Engineer: A histidine sits in this site, set among helices that offer both greasy and charged neighbours, and Hpt domains typically use such a histidine to relay phosphate. The target is the Hpt domain-containing protein from Paracoccus sulfuroxidans, perhaps only one domain of it. The binder is an antibody Fv.

Target sequence: MIDWARIVELRDEVGEEEFSPLLELFLDEIESVIMRLPHNDADRMWRDLHFLKGCARNLGFRSLGCLCEAGERQCARNPLAGLRIADVLSCYAESKLLLMRDLSRHDLSQPQARPA
Starting design: VH: EVQLQESGPSLVKPSQTLSLTCSVTGDSITSSEWSWIRKFPGNKLEYMGYIDSSGGTGYHPSLKSRISITRDTSKNQHYLQLSSVTTEDTATYYCANPKKNYWGEGTLVTVSA VL: DIVLTQSPATLSVTPGDSVSLSCRASQSVYFFLHWYQQKSHESPRLLIKYIKFRSSGIPSRFSGSGSGTDFTLSINSVETEDFGMYFCQQSNDDVVTFGGGTKLEIK

Folding the sequences together gives this model.
């Protein structure tokens, strides 16, 4: 679900002061794309799934990354699989919930710096 | 503290295989992704490829026919092999984990007759 | 294959000057653009990740900006230890690429 080792790496890469703004960047970028996912255009769908895969892997959303990768490959073959969008939305929502609830349990030191 | 050190020959003849070793101390090579990067004369950098925590690899497309990155988890080492070298492969070779900002000191390899 | 073009190739300055280094991508790399410094006879050092986020321990005189295909590294009041090579790197693809570099040298 969540790769907590990767999230700790991210905090250590930029330090505690930059970690919360960087985390906010990732979440904002993911949400911006996810809210427009129902595309009629397979090329746009592929590009957005590729971007979401990149965000998820860099952030440590393991399940979302795997789901976006699978969807990216299927868009090359059959772009009409609409059910996968609902799964992407649900996977992101669950991943964000776990991240926000468990951040302090993994000693990420900035629980009160949550985004709005 | 994590340390990376490259070792191997400094001179290789054209058409031979360049073989380098990266020794990692202070972390297990199975807990992270490890990469090889080279710097050419003229200060250009090329990302050559990686080996991830599961042993999966990815290579720069220009190198994929000649490159192999492997590991020995019991020695905590990973390896670069680059076959059929030419003088254009003369460079300083680094092993690295760029995500964690860990870099070896680099080793200069000269390909010359 | 994403090509990163850095300019200028060389920038000659006096300590205390403020400078901007450019990196242009052949296609969008979104925010997956990073900056490295490499001094003579040293390994590359990560300066900035994801356009604008300084790596731990990097002085605040370094800052990054840009989006999509056009990115800038700014150094406010260059210090003598800042001379060396600067590279941008994209990680939008699984296998990354680097820019050609900008040499920052003393005037």
């Amino acid at each position: 679900m969540i790769d907590w080792a990767r999230i700790v790496e991210l905090r250590d890469e930029v330090g505690e002061e930059e970690f919360s703004p960087l985390l906010e960047l990732f979440l904002d970028e993911i949400e911006s794309v996810i809210m427009r996912l129902p595309h009629n255009d397979a090329d746009r769908m592929w590009r957005d799934l590729h971007f979401l895969k990149g965000c998820a892997r860099n952030l440590g959303f393991r399940s979302l990354g795997c789901l976006c990768e699978a969807g990216e490959r299927q868009c090359a073959r059959n772009p009409l699989a609409g059910l996968r969008i609902a799964d992407v939305l649900s996977c992101y929502a669950e991943s964000k919930l776990l991240l926000m609830r468990d951040l302090s349990r993994h000693d990420l030191s900035q629980p009160q710096a949550r985004p709005a | 503290e994590v340390q990376l050190q490259e070792s191997g020959p400094s001179l290789v003849k054209p058409s031979q295989t360049l073989s380098l070793t990266c020794s990692v101390t202070g972390d297990s090579i199975t807990s992270s992704e490890w990469s090889w990067i080279r710097k050419f004369p003229g200060n250009k950098l090329e990302y050559m490829g990686y080996i991830d925590s599961s042993g999966g690899t990815g290579y720069h497309p220009s190198l994929k026919s000649r490159i192999s990155i492997t590991r020995d988890t019991s020695k905590n080492q990973h390896y670069l092999q680059l076959s059929s070298v030419t003088t254009e492969d003369t460079a300083t070779y680094y092993c690295a984990n760029p995500k964690k900002n860990y870099w070896g000191e680099g080793t200069l390899v000269t390909v010359s007759a | 294959d994403i090509v990163l073009t850095q300019s200028p190739a060389t920038l000659s300055v006096t300590p205390g000057d403020s400078v901007s280094l450019s990196c242009r991508a052949s296609q969008s790399v979104y925010f997956f653009l990073h900056w490295y410094q490499q001094k003579s006879h040293e390994s590359p050092r990560l300066l900035i990740k994801y356009i604008k986020f300084r790596s731990s321990g990097i002085p605040s005189r370094f800052s990054g900006s840009g989006s999509g295909t056009d990115f800038t590294l700014s150094i406010n009041s260059v210090e003598t230890e800042d001379f060396g090579m600067y590279f941008c790197q994209q990680s939008n693809d699984d296998v990354v690429t680097f820019g050609g570099g900008t040499k920052l040298e003393i005037k």

How does the starting design meet that surface?

Analyst: Mostly through its light chain. L:Phe31, L:Tyr50 and L:Phe53 cover a greasy strip of the target that includes Leu22, Leu25 and Phe26. Charged pairs sit around it: H:Lys100 with the target's Glu9, L:Arg54 with Glu18, L:Asp94 with Arg57. The histidine is His50, near L:Asn92 and L:Asp93. H: and L: mark the binder's chains, residues without a prefix are the target's, and numbering runs sequentially along each chain. Structures and binding verdicts alike are computed from modelled interfaces, not measured.

Engineer: Start with L:Y50A, in CDR-L2. The tyrosine packs against Leu22, Phe26 and Asn58 and hydrogen-bonds to Asn58. What does alanine do?

Analyst: It is predicted to impair binding badly, so the starting design remains the current lead. The model finds no trustworthy placement for the variant. Alanine is probably too small to replace the ring, and it cannot make the side-chain hydrogen bond.

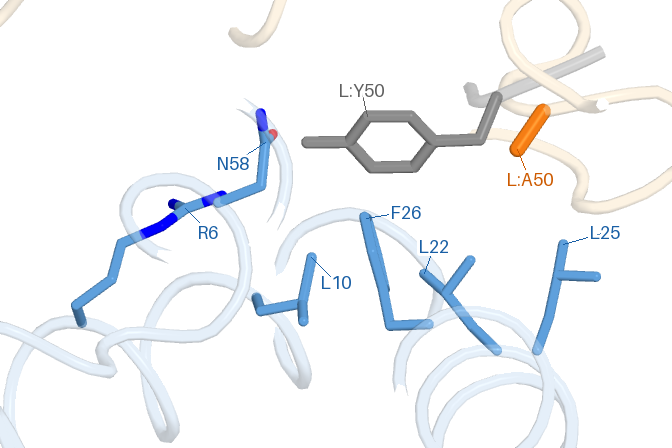
L:Y50A, with the old side chain in gray, the new one in orange and the target's Arg6, Leu10, Leu22, Leu25, Phe26 and Asn58 in blue. These views use one predicted model apiece and draw its polar contacts as dashes; the text follows the consensus of the predictions, so the two can differ.

Engineer: Next, H:K99R/L:F32W. H:Lys99, in CDR-H3, makes only slight contact with Glu13. L:Phe32, in CDR-L1, packs on Phe51, Gly54 and Cys55.

Analyst: This design comes out far behind in the prediction, and the lead is unchanged. Again the pose is unreliable, so there are no new contacts to read. Tryptophan's extra bulk may be hard to fit, but the two mutations are not separated here.

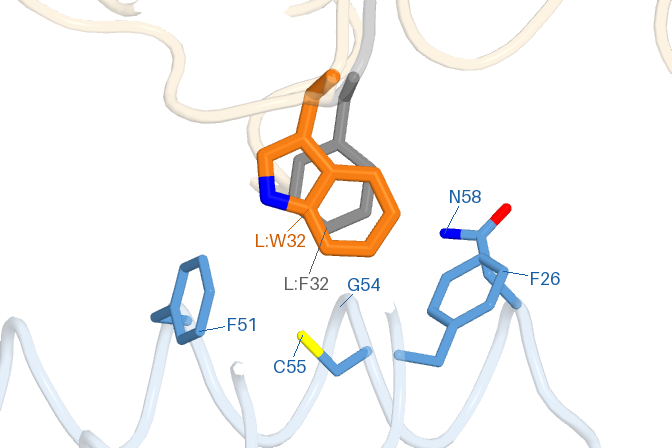
L:F32W beside the target's Phe26, Phe51, Gly54, Cys55 and Asn58.

Engineer: L:Y30F removes just a hydroxyl. This CDR-L1 tyrosine packs on Phe51. Does the difference matter?

Analyst: Predicted affinity is much lower, and the lead stays put. The binder shifts: L:Phe30 now packs on Leu25, Phe26, Glu29, Phe51 and Cys55, while L:Phe31 loses Glu29 and Phe51, and H:Lys100 no longer packs on Glu9. Without its polar group, the ring may be drawn into the greasy patch at its neighbour's expense.

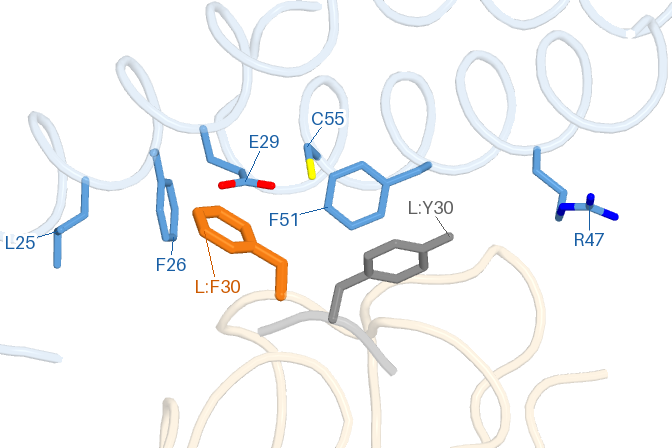
L:Y30F with the target's Leu25, Phe26, Glu29, Arg47, Phe51 and Cys55.

Engineer: Then L:F53V/L:D93S. L:Phe53, in CDR-L2, packs on Glu18, Pro21, Leu22 and Leu25. L:Asp93, in CDR-L3, lies by His50 with little contact.

Analyst: The pair ranks far lower in the prediction, so neither mutation is kept. No dependable pose emerges. Valine offers less surface than phenylalanine to that greasy strip, a plausible cause, though the lost acid could also contribute.

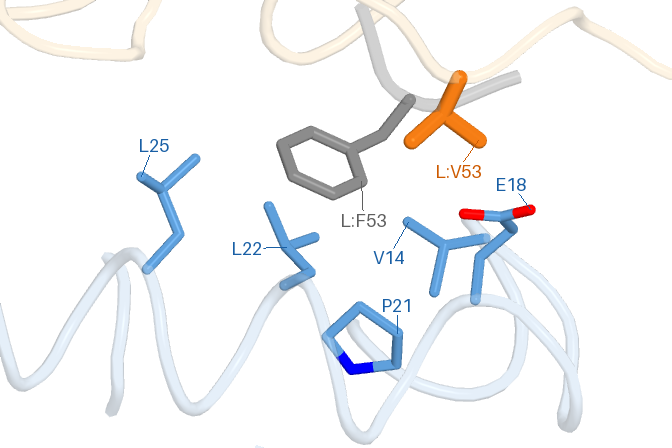
L:F53V and the target's Val14, Glu18, Pro21, Leu22 and Leu25.

Engineer: And L:F53M alone? Methionine is greasy and longer than valine, facing the same Glu18, Pro21, Leu22 and Leu25.

Analyst: It is expected to reduce affinity, and by a large margin; the lead holds. The model cannot settle this variant either. With only one mutation present, the drop belongs to position 53, and the likely loss is the flat aromatic ring.

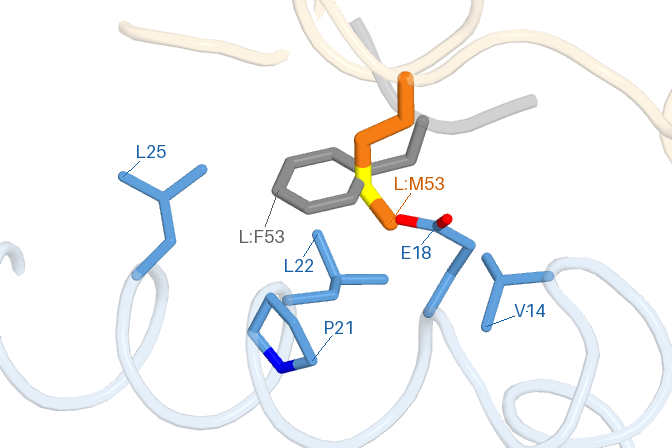
L:F53M and the target's Val14, Glu18, Pro21, Leu22 and Leu25.

Engineer: What about a larger ring, in L:F53W/L:S55F? L:Phe53 has the contacts already described, and L:Ser55, also in CDR-L2, only grazes Glu13.

Analyst: Binding is predicted to be heavily impaired, leaving the lead as it was. The pose is not credible enough to assign contacts. Two bulkier side chains arrive together in one loop, so crowding is a reasonable guess, with no way to say which matters more.

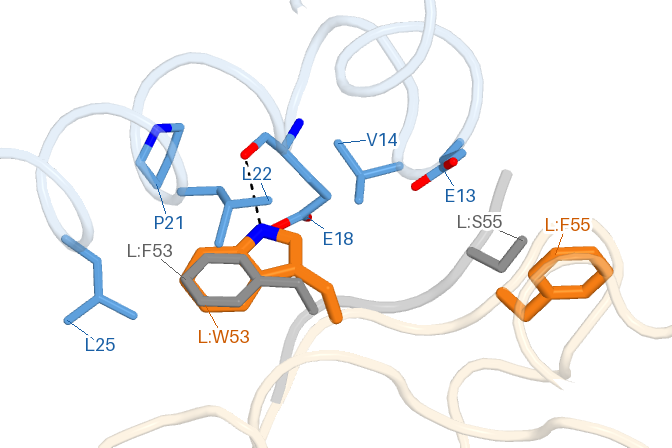
L:F53W/L:S55F near the target's Glu13, Val14, Glu18, Pro21, Leu22 and Leu25.

Engineer: L:F32V/L:Y50I puts branched aliphatics at two ring positions. L:Phe32 packs on Phe51, Gly54 and Cys55; L:Tyr50 packs on Leu22, Phe26 and Asn58 and hydrogen-bonds to Asn58.

Analyst: The design ranks much lower by prediction and is not carried forward. Its placement is too uncertain to interpret. Isoleucine keeps some grease at position 50 but has no polar group for Asn58, which may be part of the cost; the share due to valine is unknown.

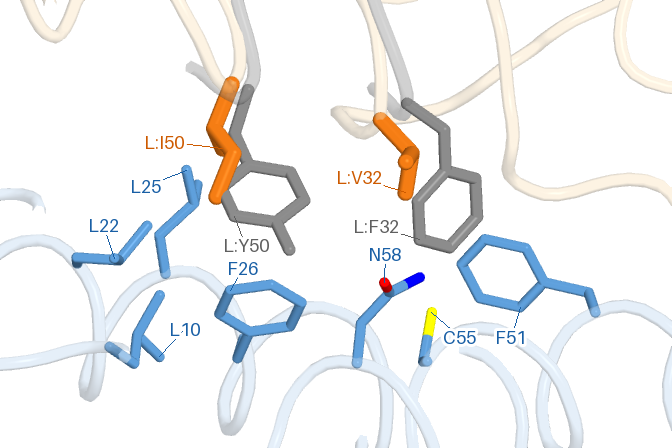
L:F32V/L:Y50I with the target's Leu10, Leu22, Leu25, Phe26, Phe51, Cys55 and Asn58.

Engineer: Now L:Y30P/L:S55G. L:Tyr30 packs on Phe51, and L:Ser55 has slight contact with Glu13.

Analyst: Predicted affinity falls steeply, and the starting design still leads. No reliable interface forms in the model. Proline removes the aromatic ring and stiffens the backbone, either of which could hurt, but glycine changes the other loop at the same time.

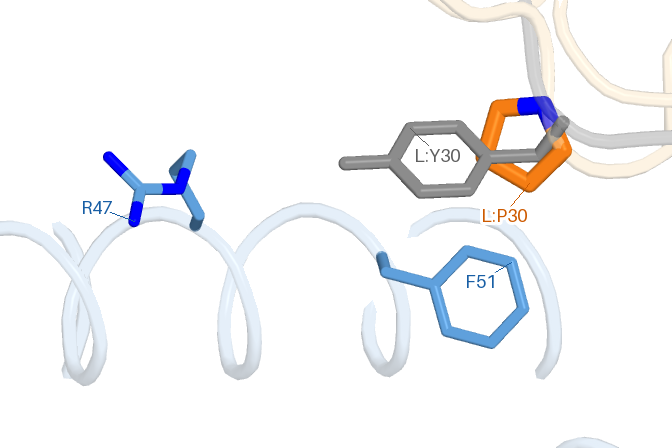
L:Y30P, laid onto the earlier design's pose, with the target's Arg47 and Phe51.

Engineer: L:F32L, by itself, gives position 32 a smaller greasy side chain. The phenylalanine touches Phe51, Gly54 and Cys55.

Analyst: This one comes out ahead in the prediction and becomes the current lead. L:Leu32 packs on Phe51 alone. Elsewhere, L:Tyr30 gains packing on Val33 and a hydrogen bond to Asp48, while L:Tyr50 loses its hydrogen bond to Asn58. That mix of gains and losses does not clearly explain the result; a less bulky side chain may simply fit better.

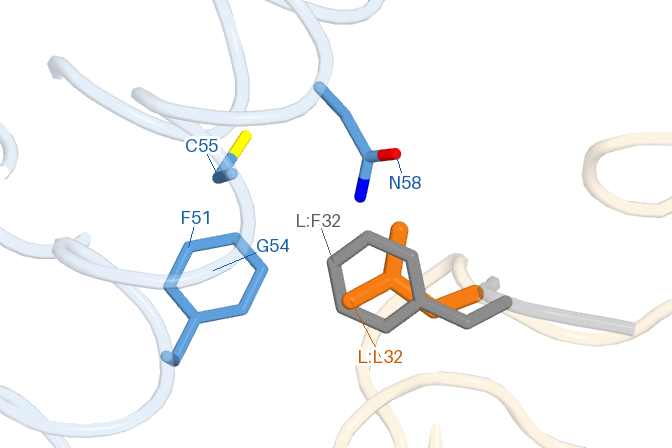
L:F32L with the target's Phe51, Gly54, Cys55 and Asn58.

Engineer: On that lead, L:Y30L. The tyrosine now packs on Val33 and Phe51 and hydrogen-bonds to Asp48.

Analyst: It is predicted to impair binding severely, so L:Tyr30 stays. The model gives no confident position for the leucine. Leucine has neither the ring nor the hydroxyl, and like phenylalanine here it is purely greasy, which seems to suit this spot poorly.

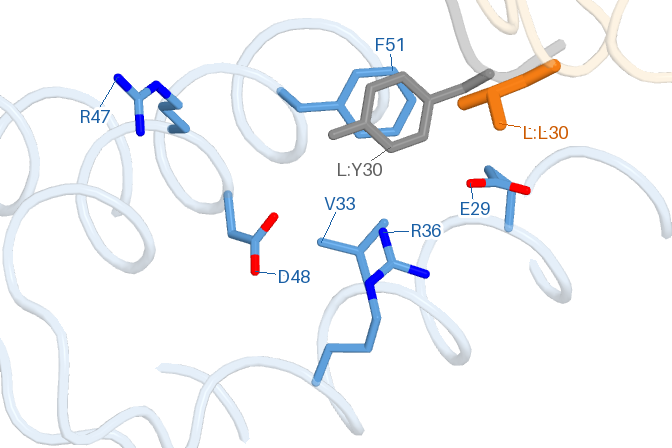
L:Y30L among the target's Glu29, Val33, Arg36, Arg47, Asp48 and Phe51.

Engineer: H:K99R returns, this time in H:K99R/L:N92L. H:Lys99 has little contact with Glu13. L:Asn92, in CDR-L3, makes a hydrogen bond to His50 through its backbone.

Analyst: The combination is expected to enhance affinity, and both mutations enter the lead. L:Leu92 packs on His50 and Phe51, a sensible greasy match. H:Arg99 sits near Arg6, a like charge that offers no obvious help. L:Tyr50 gains a hydrogen bond to Arg6, L:Leu32 swaps Phe51 for Asn58, and L:Tyr30 loses Val33 and Asp48. The credit cannot be divided between the two.

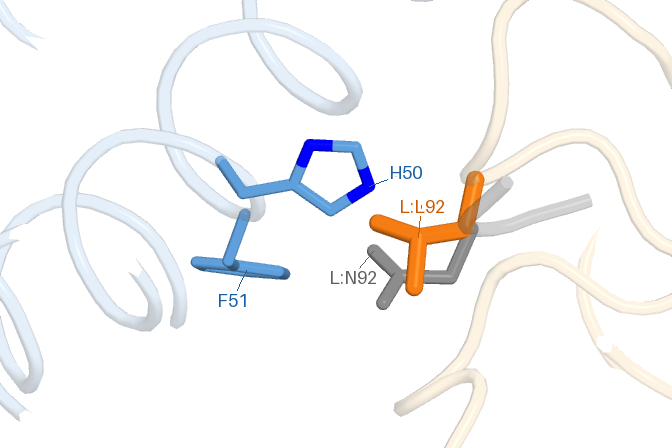
L:N92L with the target's His50 and Phe51.

Engineer: L:F31L/L:L32F moves the ring one place along CDR-L1. L:Phe31 packs on Leu25, Phe26, Glu29, Phe51 and Cys55, and L:Leu32 on Asn58.

Analyst: The swap ranks far lower in the prediction, and the lead keeps its original order. The pose shifts. L:Leu31 reaches only Phe26; L:Phe32 packs on Phe26, Cys55 and Asn58, and L:Tyr50 loses Asn58. The smaller side chain at 31 probably gives up too much greasy contact, though both positions change.

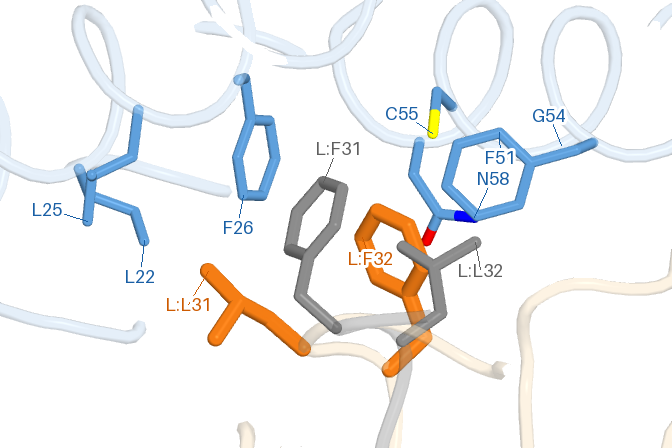
L:F31L/L:L32F with the target's Leu22, Leu25, Phe26, Phe51, Gly54, Cys55 and Asn58.

Engineer: Consider H:S31T/L:K49L. H:Ser31, in CDR-H1, has no steady target contact. L:Lys49 is a framework residue whose positive charge lies close to Arg6.

Analyst: Together they are predicted to improve binding, and both join the lead. L:Leu49 packs on Glu13 and Val14, L:Leu46 also packs on Glu13, and L:Ser55 hydrogen-bonds to it. L:Ser56 loses a hydrogen bond to the backbone of Asp12. H:Thr31 still has no steady contact. Relief from the like charge near Arg6 may help, but no design tests L:K49L alone.

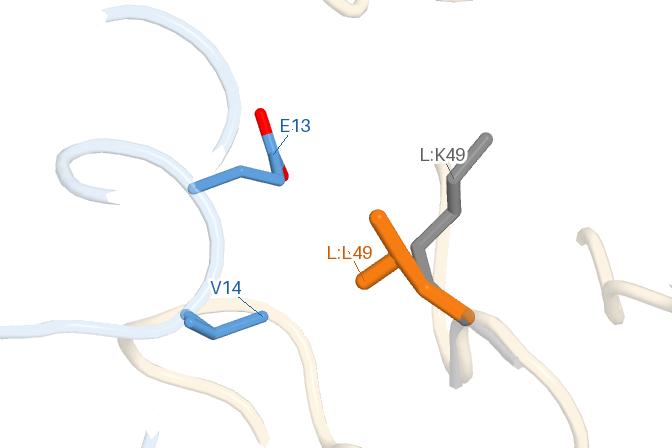
L:K49L with the target's Glu13 and Val14.

Engineer: H:K100S is a single change in CDR-H3. The lysine packs on Glu9 and forms a salt bridge with it. Is the charge needed?

Analyst: Predicted affinity is essentially unchanged, so the lead keeps its lysine. H:Ser100 still packs on Glu9 and hydrogen-bonds to it. That polar contact may make up for the lost charge pair.

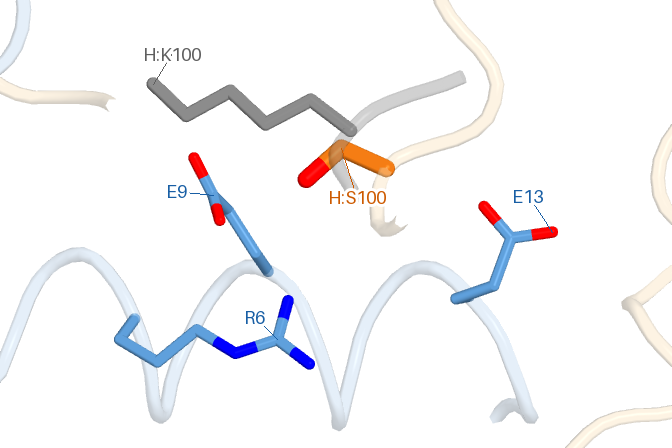
H:K100S with the target's Arg6, Glu9 and Glu13.

Engineer: L:L32T/L:D93F, then. L:Leu32 packs on Phe51 and Asn58, and L:Asp93 hydrogen-bonds to His50.

Analyst: The design falls far behind in the prediction; neither mutation is adopted. The pose moves. L:Thr32 packs on Phe26, and L:Phe93 packs on His50 instead of hydrogen-bonding. H:Arg99 gains a salt bridge with Glu13, yet L:Phe31 loses Phe51. Threonine is more polar than this greasy area seems to favor, but the effects of the two mutations stay tangled.

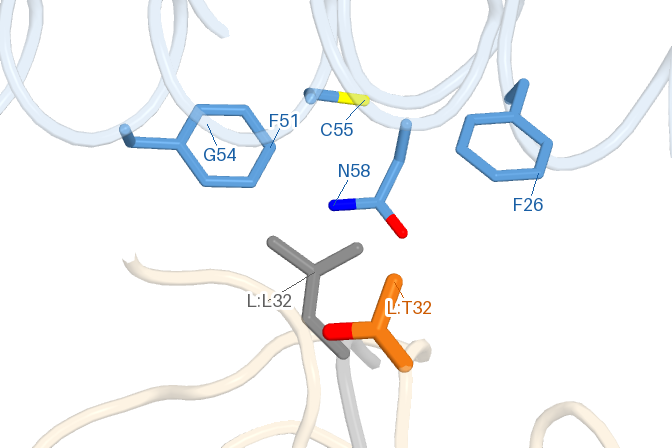
L:L32T with the target's Phe26, Phe51, Gly54, Cys55 and Asn58.

Engineer: L:Y30R/L:Y50V changes two tyrosines. L:Tyr30 packs on Phe51. L:Tyr50 hydrogen-bonds to Arg6 and Asn58 and packs on Leu10, Leu22, Phe26 and Asn58.

Analyst: It ranks lower in the prediction, plainly though not drastically, and the lead stands. L:Arg30 forms a salt bridge with Glu29 and still packs on Phe51, but its charge sits close to Arg36. L:Val50 keeps only Leu22 and Phe26. The missing polar contacts at 50 are a likely cost, with the arginine's own effect unresolved.

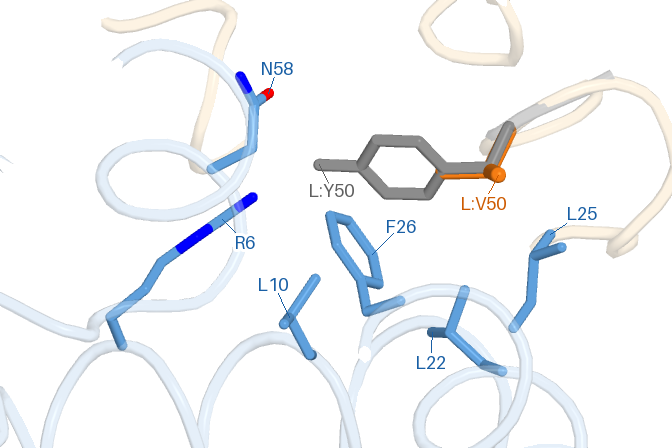
L:Y50V with the target's Arg6, Leu10, Leu22, Leu25, Phe26 and Asn58.

Engineer: And H:R99Q? The arginine's backbone hydrogen-bonds to Arg6, while its side chain brings a like charge near that residue.

Analyst: The prediction shows no real difference, and the lead retains arginine. H:Gln99 also hydrogen-bonds to Arg6. Removing the like charge brings no visible benefit, so that charge is probably not a major burden here.

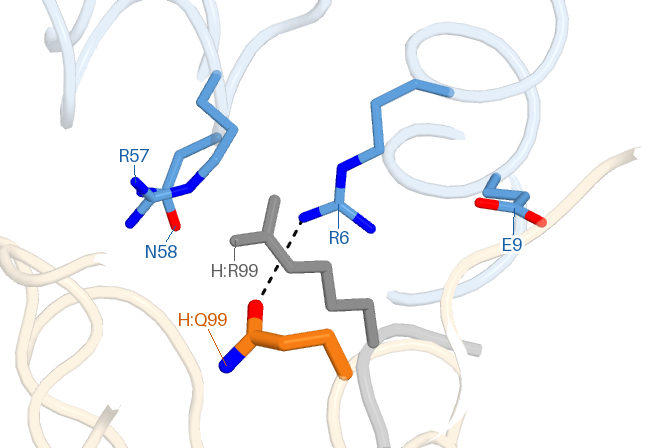
H:R99Q with the target's Arg6, Glu9, Arg57 and Asn58.

Engineer: Which design stands at the end?

Analyst: The lead carrying H:S31T/H:K99R/L:F32L/L:K49L/L:N92L. It ranks far above the starting design in the prediction, with a confidently modelled interface.

Final design: VH: EVQLQESGPSLVKPSQTLSLTCSVTGDSITTSEWSWIRKFPGNKLEYMGYIDSSGGTGYHPSLKSRISITRDTSKNQHYLQLSSVTTEDTATYYCANPRKNYWGEGTLVTVSA VL: DIVLTQSPATLSVTPGDSVSLSCRASQSVYFLLHWYQQKSHESPRLLILYIKFRSSGIPSRFSGSGSGTDFTLSINSVETEDFGMYFCQQSLDDVVTFGGGTKLEIK

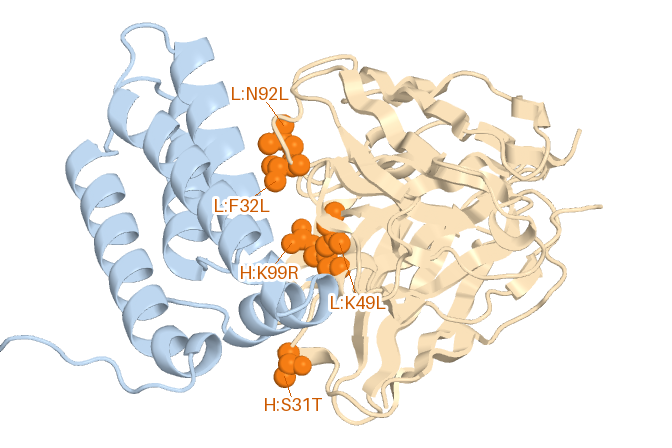
The whole final complex, with the target in pale blue, the binder in pale orange and the side chains that differ from the start as orange spheres.

Engineer: What does this target want from a binder?

Analyst: The predictions favor a light chain that lays aromatic rings on the greasy strip and keeps polar groups at its edges. L:50 wants tyrosine, which combines packing with hydrogen bonds to Arg6 and Asn58; alanine alone is costly, and isoleucine and valine fare poorly in pairs. L:53 wants phenylalanine against Pro21, Leu22 and Leu25. Methionine alone fails to replace it, and valine and tryptophan do no better in company.

Engineer: And CDR-L1?

Analyst: Keep tyrosine at L:30, since phenylalanine and leucine each cost a lot on their own. Phenylalanine at L:31 has the broadest greasy contact, though its replacement is only tried alongside another mutation. At L:32, leucine beats phenylalanine directly; tryptophan, valine and threonine appear only in losing pairs.

Engineer: What about the edges?

Analyst: Leucine at L:92 suits His50 and Phe51, and leucine at L:49 suits Val14 while avoiding a lysine near Arg6, but each arrives with a partner, so confidence is moderate. L:Asp93 hydrogen-bonds to His50, and both designs that replace it do badly, again with partners. L:Asp94 pairs with Lys53 and Arg57 and is never varied. The heavy chain is more forgiving: lysine or serine serves at H:100 beside Glu9, and arginine or glutamine at H:99 beside Arg6. The main things to avoid are shrinking the rings at L:50 and L:53, and trading L:Tyr30 for a purely greasy side chain.